A methionine on one strand of the target, a KfrB domain-containing protein from an unclassified Methylobacter, lay against two helices of the starting 92-residue minibinder, in a site it shared with isoleucines, a proline and several charged side chains. All structures and outcomes here were computed rather than measured, so each verdict came from a prediction and none from an assay.

Target sequence: MKRRVIVMNGQKIVEAEIAGKWVVEKVSKAKGIKPGIYNLYLAIDADKTQALPGFIVHTDNNNVYQKTNQGLVKYDRTDFDNIGLGER

Starting binder: SLEEEKEQLREEVIVVVRYSVLNPDNMRDMIKWFLEWFSLRQLRLFIELAKEVLEEVKRGEEIVNLDEYPREKVISIIKLAIEVAEEVIREQ

This is the structural model for those sequences.
């Protein structure tokens, strides 16, 4: 299931694509996230040997997603906690 | 590529309109806040694509994620989005 985050008007909106249509799953406050569309389904596995600058856009049960200057990357949540990466 | 960038910006037009319909208070300010993050090049492309979407809606074409809203309201908001984008350009 494809998911994306939209940050607009101070809101963080999580959407899932269902049958070709984007459907809202959750709305929360967009604390410190730049406005935009963050396509979580396009995130690539992070290279844990390189600490890229960027900011956290979303965290779910399995993954932490970071927007970097090289694109959107994801970390396994267990790996993220063990590595000690924080918001940048 | 230009084609990929146009696809992205077209989706951003649809997103701006959809969330303006859903959050009608302060529509103009919300749209402006969103567009102020765009470069001049992105603003010009946004306007081009917004005009294309506007004409599609006027022709009665169904647009995914916009087709559930009254056509007149969608048209009004796309026109507002174009106006705000032009304002942001003038402030550059």
């Amino acid at each position: 299931m494809k998911r994306r985050v939209i940050v607009m008007n101070g809101q963080k909106i999580v959407e899932a694509e269902i049958a070709g249509k984007w459907v809202v799953e959750k709305v929360s406050k967009a604390k410190g996230i730049k406005p935009g569309i963050y396509n979580l389904y396009l995130a690539i596995d992070a290279d844990k040997t390189q600490a890229l600058p960027g900011f956290i856009v979303h965290t779910d049960n399995n993954n932490v997603y970071q927007k970097t200057n090289q694109g959107l990357v994801k970390y396994d949540r267990t790996d993220f906690d063990n590595i000690g990466l924080g918001e940048r | 590529s230009l084609e990929e960038e146009k696809e992205q910006l077209r989706e951003e037009v649809i997103v701006v309109v959809r969330y303006s319909v859903l959050n009608p208070d302060n529509m103009r300010d919300m749209i402006k806040w969103f567009l102020e993050w765009f470069s001049l090049r992105q603003l010009r492309l946004f306007i081009e694509l917004a005009k294309e979407v506007l004409e599609e809606v006027k022709r009665g074409e169904e647009i995914v994620n916009l087709d559930e809203y009254p056509r007149e309201k969608v048209i009004s908001i796309i026109k507002l989005a174009i106006e705000v984008a032009e304002e942001v350009i003038r402030e550059q």

Each mutant was built on the current lead, initially the starting binder, and compared with it. Replacements always refer to the binder.

The first mutant combined E12R, V16E and W33F. Originally Glu12 rested on target Ile37, Val16 on target Met8, and Trp33 on target Met8, Asn9 and Pro35. The result was a predicted loss, and the binder could not be placed reliably. A charge beside the nonpolar methionine may have hurt, but no replacement was tested alone.

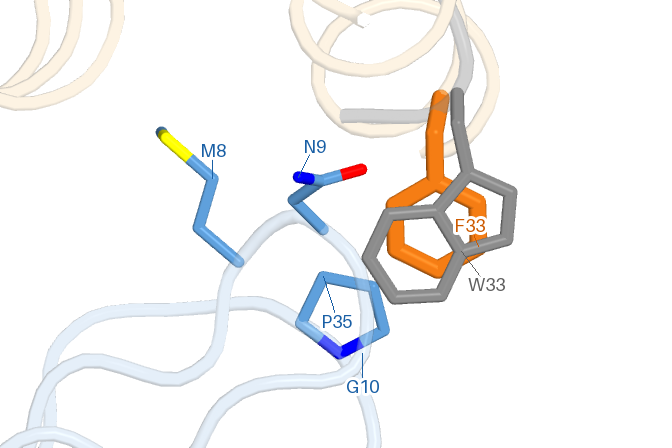
W33F overlaid on the earlier pose, with the old side chain gray, the new one orange, and target Met8, Asn9, Gly10 and Pro35 blue. Throughout, dashed lines are the polar contacts of just the one model drawn; the description keeps to bonds found in a majority of the models.

E68Q changed a loop glutamate that formed a salt bridge with target Lys21. It gave a predicted loss, with no dependable binding geometry. Glutamine keeps the size but drops the charge, so attraction to that lysine probably mattered in this design.

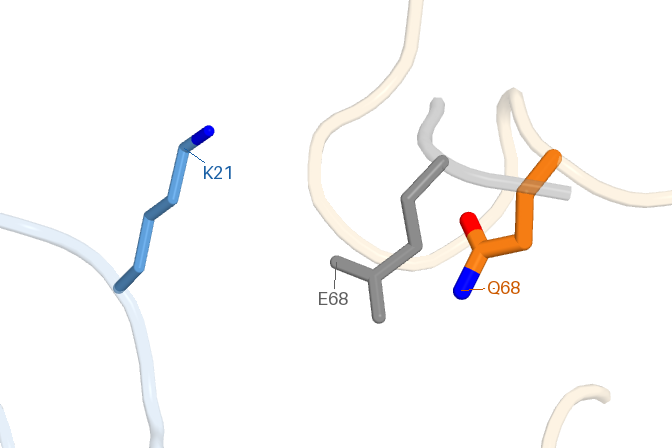
E68Q beside target Lys21.

Next came R18F, M30Q and W33M. Binder Arg18 had paired with target Glu15 and hydrogen-bonded to the backbone of target Trp22, while binder Met30 and Trp33 both covered target Met8 and Asn9. A loss was predicted, and the placement was uncertain. Phenylalanine cannot make arginine's polar contacts, which is one possible cause among several.

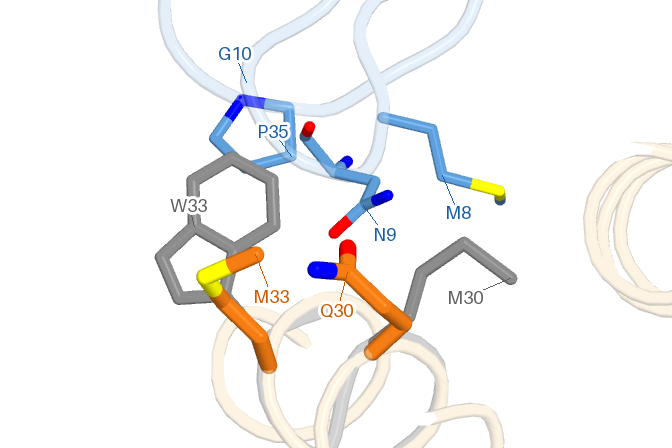
W33M and M30Q overlaid on the earlier pose, near target Met8, Asn9 and Pro35.

Y19R replaced a first-helix tyrosine that leaned on target Ile13 and hydrogen-bonded to target Glu15. This was a predicted loss that left no trustworthy complex to inspect. Arginine's charge plausibly suited the nonpolar surface around that isoleucine poorly.

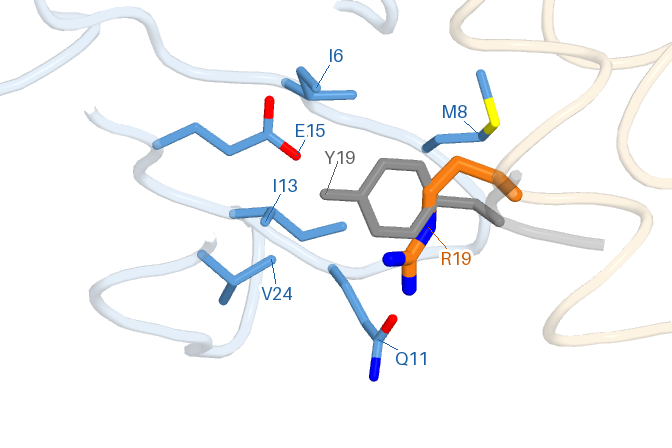
Y19R among target Ile6, Met8, Ile13 and Glu15.

E11K reversed the charge of a first-helix glutamate that lay along target Arg4 in a salt bridge. The prediction was a loss, with the binder's position unresolved. An attraction had probably become a repulsion.

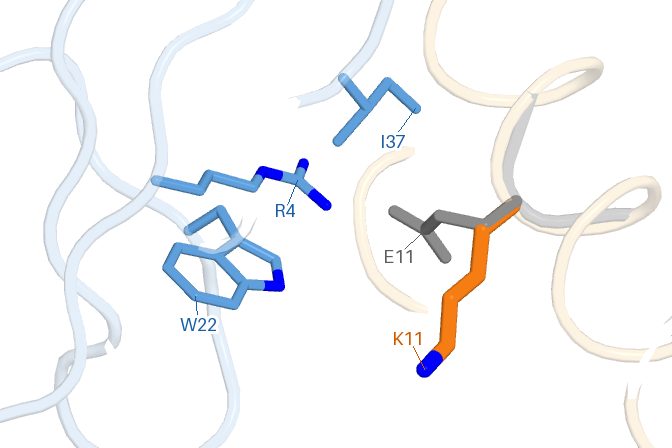
E11K overlaid on the earlier pose, near target Arg4, Trp22 and Ile37.

V64Q altered a loop valine that sat against target Lys21. A predicted loss followed, without a reliable arrangement of the chains. Valine may have matched the lysine's hydrocarbon stem better than polar glutamine could.

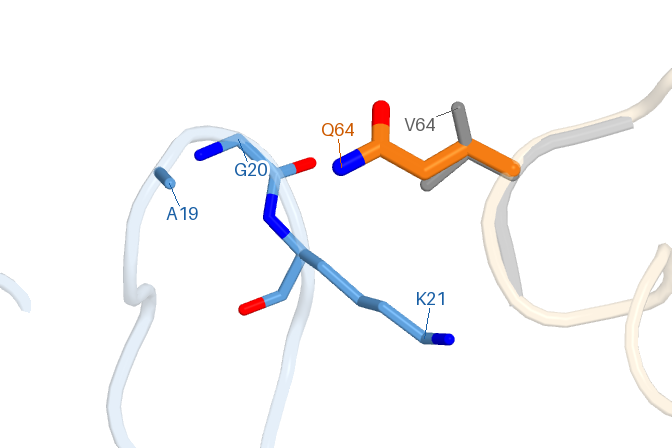
V64Q overlaid on the earlier pose, near target Ala19, Gly20 and Lys21.

R18Y, D67N and E68Q together changed the arginine that held target Glu15 and Trp22, an aspartate that grazed target Lys21, and the glutamate paired with that lysine. The mutant registered a predicted loss and could not be positioned with confidence. Removing two salt-bridge partners was a likely cause, and E68Q had already been unfavorable alone.

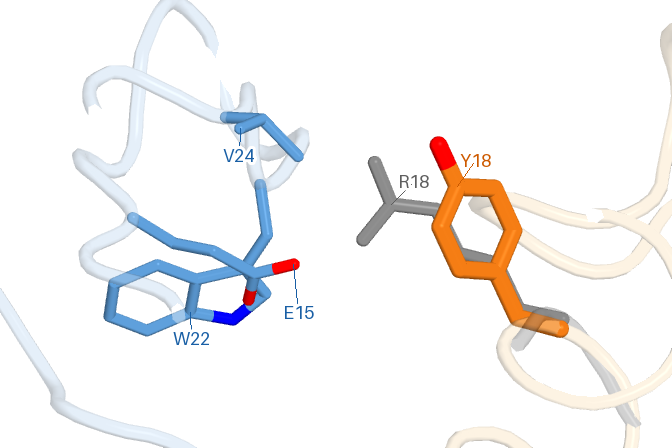
R18Y overlaid on the earlier pose, near target Glu15, Trp22 and Val24.

Another mutant carried W33D, K58R and D67E. Trp33 in the second helix had covered target Met8, Asn9 and Pro35, Lys58 in the third had no lasting target contact, and loop Asp67 only brushed target Lys21. The predicted gain was large, and this became the current lead with all three replacements.

Binder Asp33 just skimmed target Pro35, Arg58 stayed out of the interface, and Glu67 formed a salt bridge with target Lys21. Binder Asn65 also settled against target Trp22. Removing the bulky indole may have let the binder seat differently, but no single replacement could be credited.

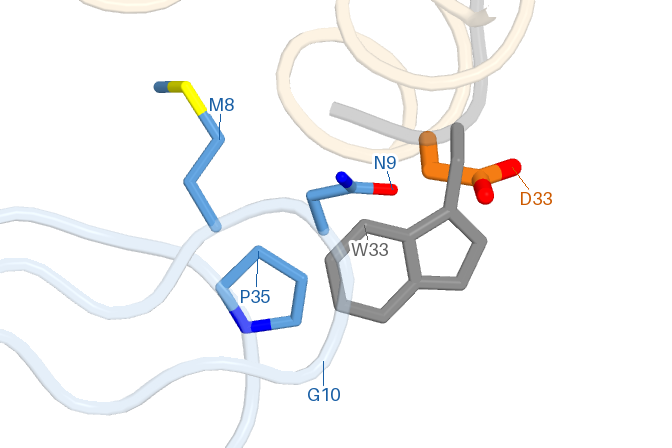
W33D near target Met8, Asn9, Gly10 and Pro35.

D29N, E56K and E68Q changed acidic residues in the second helix, third helix and a loop. None consistently touched the target in the current lead, not even Glu68. The outcome was a predicted loss. The new side chains made no lasting contacts either, so contacts did not explain it, although reduced negative charge might have mattered near the target's basic residues.

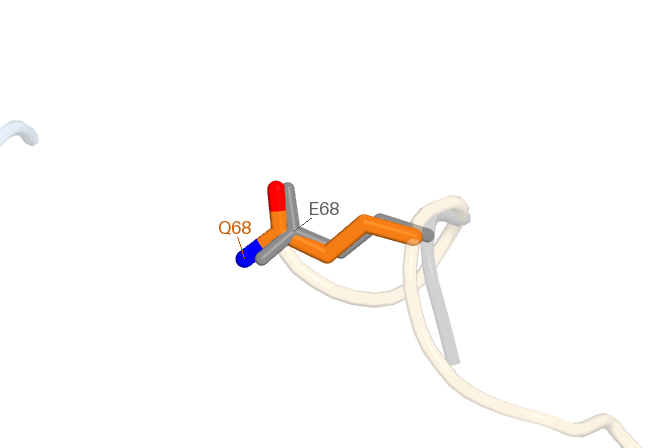
E68Q, with no target residue close enough to draw.

E11R swapped out the glutamate that still paired with target Arg4. It brought a large predicted loss and no credible placement. Both lysine and arginine had now fared badly here, consistent with repulsion from the target arginine.

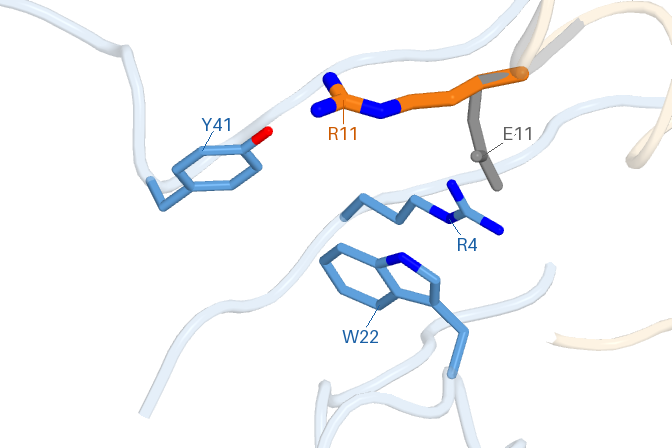
E11R overlaid on the earlier pose, near target Arg4, Trp22 and Tyr41.

Y19P came with V53I and E61G. Binder Tyr19 contacted target Ile13 and Glu15, whereas third-helix Val53 and loop Glu61 had no regular partner on the target. The predicted loss was large, and the complex was poorly defined. Proline, which lacks the backbone NH a helix uses, was the likeliest culprit, though it was not isolated.

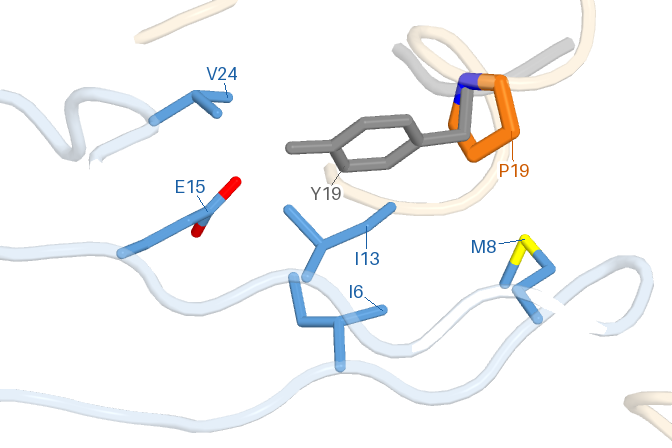
Y19P overlaid on the earlier pose, near target Ile6, Met8, Ile13 and Glu15.

E12F, N26S and W37E touched three parts of the interface. Glu12 had rested on target Ile37, loop Asn26 had hydrogen-bonded to target Asn9, and second-helix Trp37 had covered target Lys34 and Pro35. Together they produced a large predicted loss.

Binder Phe12 and Ser26 kept their predecessors' contacts, but Glu37 scarcely reached target Pro35. Binder Gln8 lost a hydrogen bond to target Asn39, while binder Tyr19 and Asp33 gained packing against target Ile6 and Pro35, respectively. Losing the tryptophan's broad nonpolar face seemed the best explanation, with the other replacements possibly contributing.

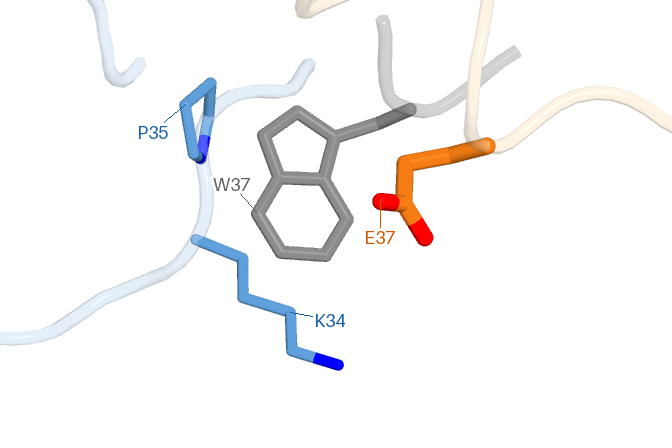
W37E beside target Lys34 and Pro35.

E67A trimmed the loop glutamate that paired with target Lys21. The prediction was essentially unchanged, and the current lead kept Glu67. Alanine made no persistent contact, so the salt bridge appeared dispensable here and was unlikely to explain the earlier large gain by itself.

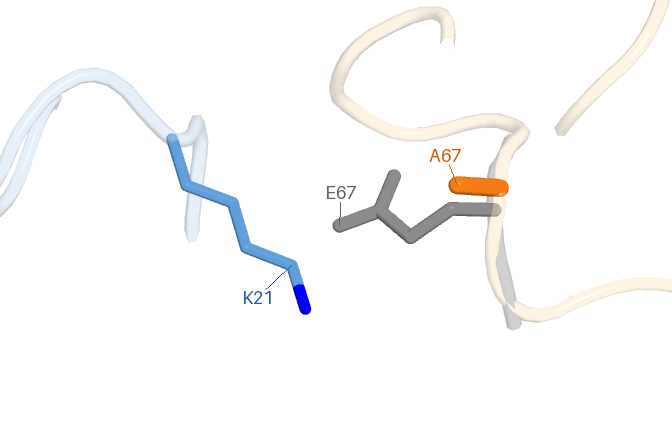
E67A beside target Lys21.

L9A shortened a first-helix leucine with no sustained target contact. It yielded a predicted gain and was carried forward in the current lead. Ala9 did not engage the target either, leaving the gain unexplained by contacts. A subtle change in how the binder's helices packed was one possibility.

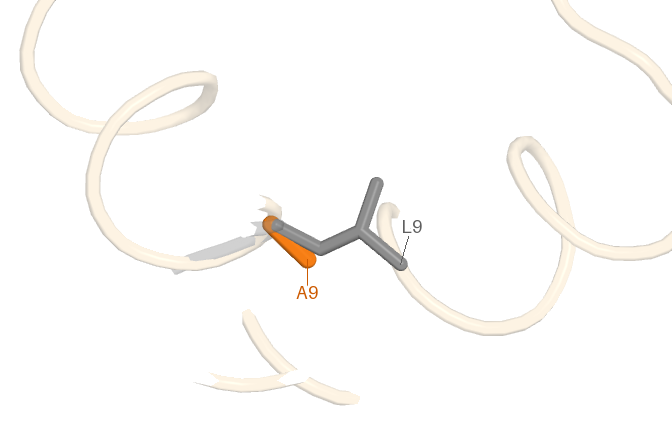
L9A, with no target residue close enough to draw.

E12V, W37D and E67V replaced the glutamate on target Ile37, the tryptophan over target Lys34 and Pro35, and the glutamate paired with target Lys21. This mutant showed a predicted loss. Val12 still met target Ile37, Asp37 only grazed target Lys34, and Val67 had no stable partner. Binder Phe34 gained contact with target Ile37, Gln8 lost its bond to target Asn39, and Arg18 no longer sat close to the like-charged target Arg4. Since E67A had been neutral, suspicion again fell mainly on trading tryptophan for an acid.

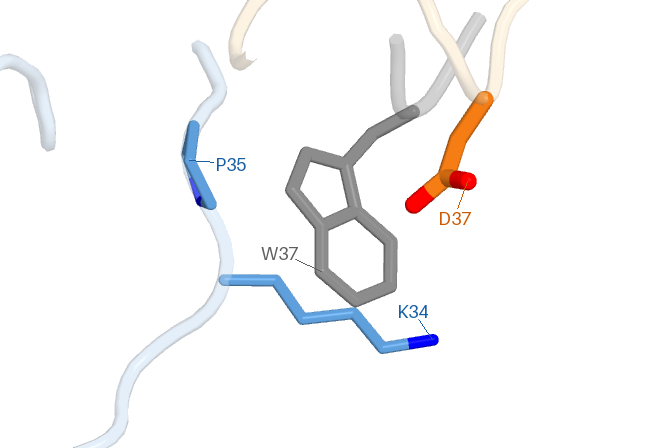
W37D beside target Lys34 and Pro35.

Y19I removed the ring that lay on target Ile13 and the hydroxyl that bonded to target Glu15. Predicted binding held about level, and the current lead kept its tyrosine. Ile19 nestled against target Met8 instead. Read alongside the arginine and proline mutants, this suggested that helix-compatible nonpolar packing mattered more here than the hydrogen bond.

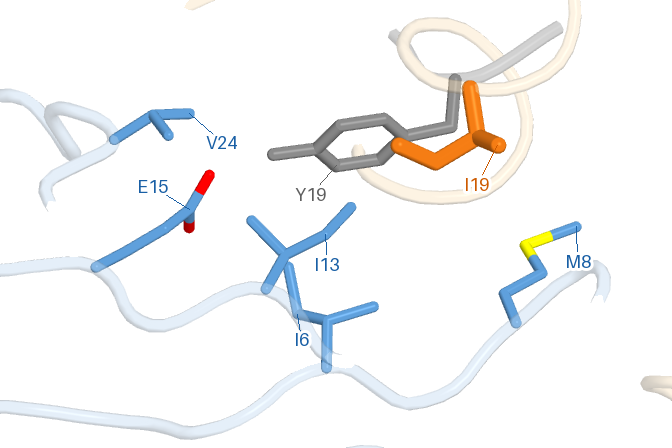
Y19I among target Ile6, Met8, Ile13 and Glu15.

N23H, N26Y and N65L changed three loop asparagines. Asn23 had brushed target Asn9, Asn26 had hydrogen-bonded to it, and Asn65 had lain against target Trp22 while bonding to its backbone. A large predicted loss resulted. His23 had no consistent contact, Tyr26 rested on target Asn9, and Leu65 touched target Lys21 and Trp22. Both hydrogen bonds were gone and packing apparently did not compensate, though their separate costs remained unknown.

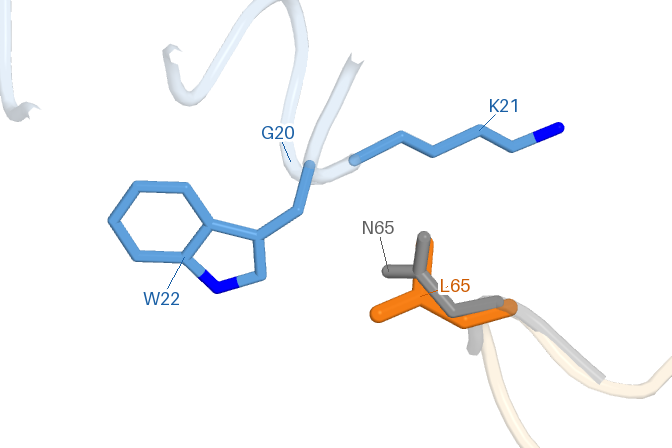
N65L near target Gly20, Lys21 and Trp22.

The best design overall carried L9A, W33D, K58R and D67E. It had a confidently modelled interface and a large predicted gain over the start.

Final binder: SLEEEKEQAREEVIVVVRYSVLNPDNMRDMIKDFLEWFSLRQLRLFIELAKEVLEEVRRGEEIVNLEEYPREKVISIIKLAIEVAEEVIREQ

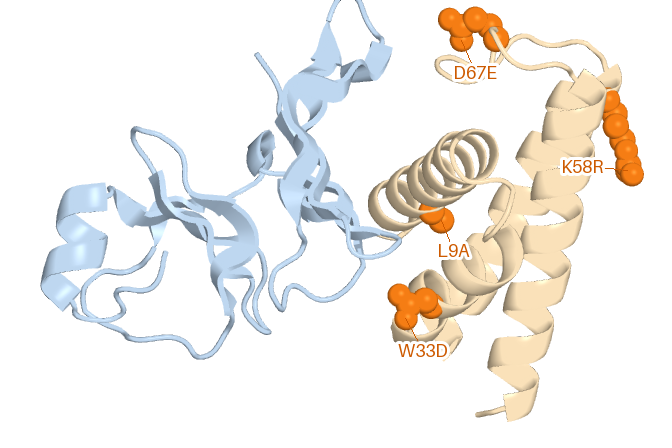
The whole final complex, with the target pale blue, the binder pale orange, and side chains that differ from the start as orange spheres.

The predictions favored a binder with a nonpolar center: Val15 on target Ile6 and Ile37, Met30 and Phe34 around target Met8, and tyrosine or isoleucine at binder position 19. They also favored keeping Trp37 over target Lys34 and Pro35 while accepting a small aspartate at position 33, although both lessons came from combined replacements.

Around that center, the favored design had an acid at position 11 facing target Arg4, Arg18 paired with target Glu15, and nonpolar Val64 against target Lys21. The amide side chains of binder Gln8, Asn26 and Asn65 sat at positions that hydrogen-bonded to target Asn39, Asn9 and the Trp22 backbone, respectively. Alanine was preferred to leucine at binder position 9, and the charge at 67 was optional.

The clearest things to avoid in the binder were a positive charge at 11 or 19 and, at least in the starting design, glutamine at 64 or 68. Less directly, the predictions argued against proline at 19, an acid at 37, and exchanging the loop hydrogen bonds for nonpolar bulk.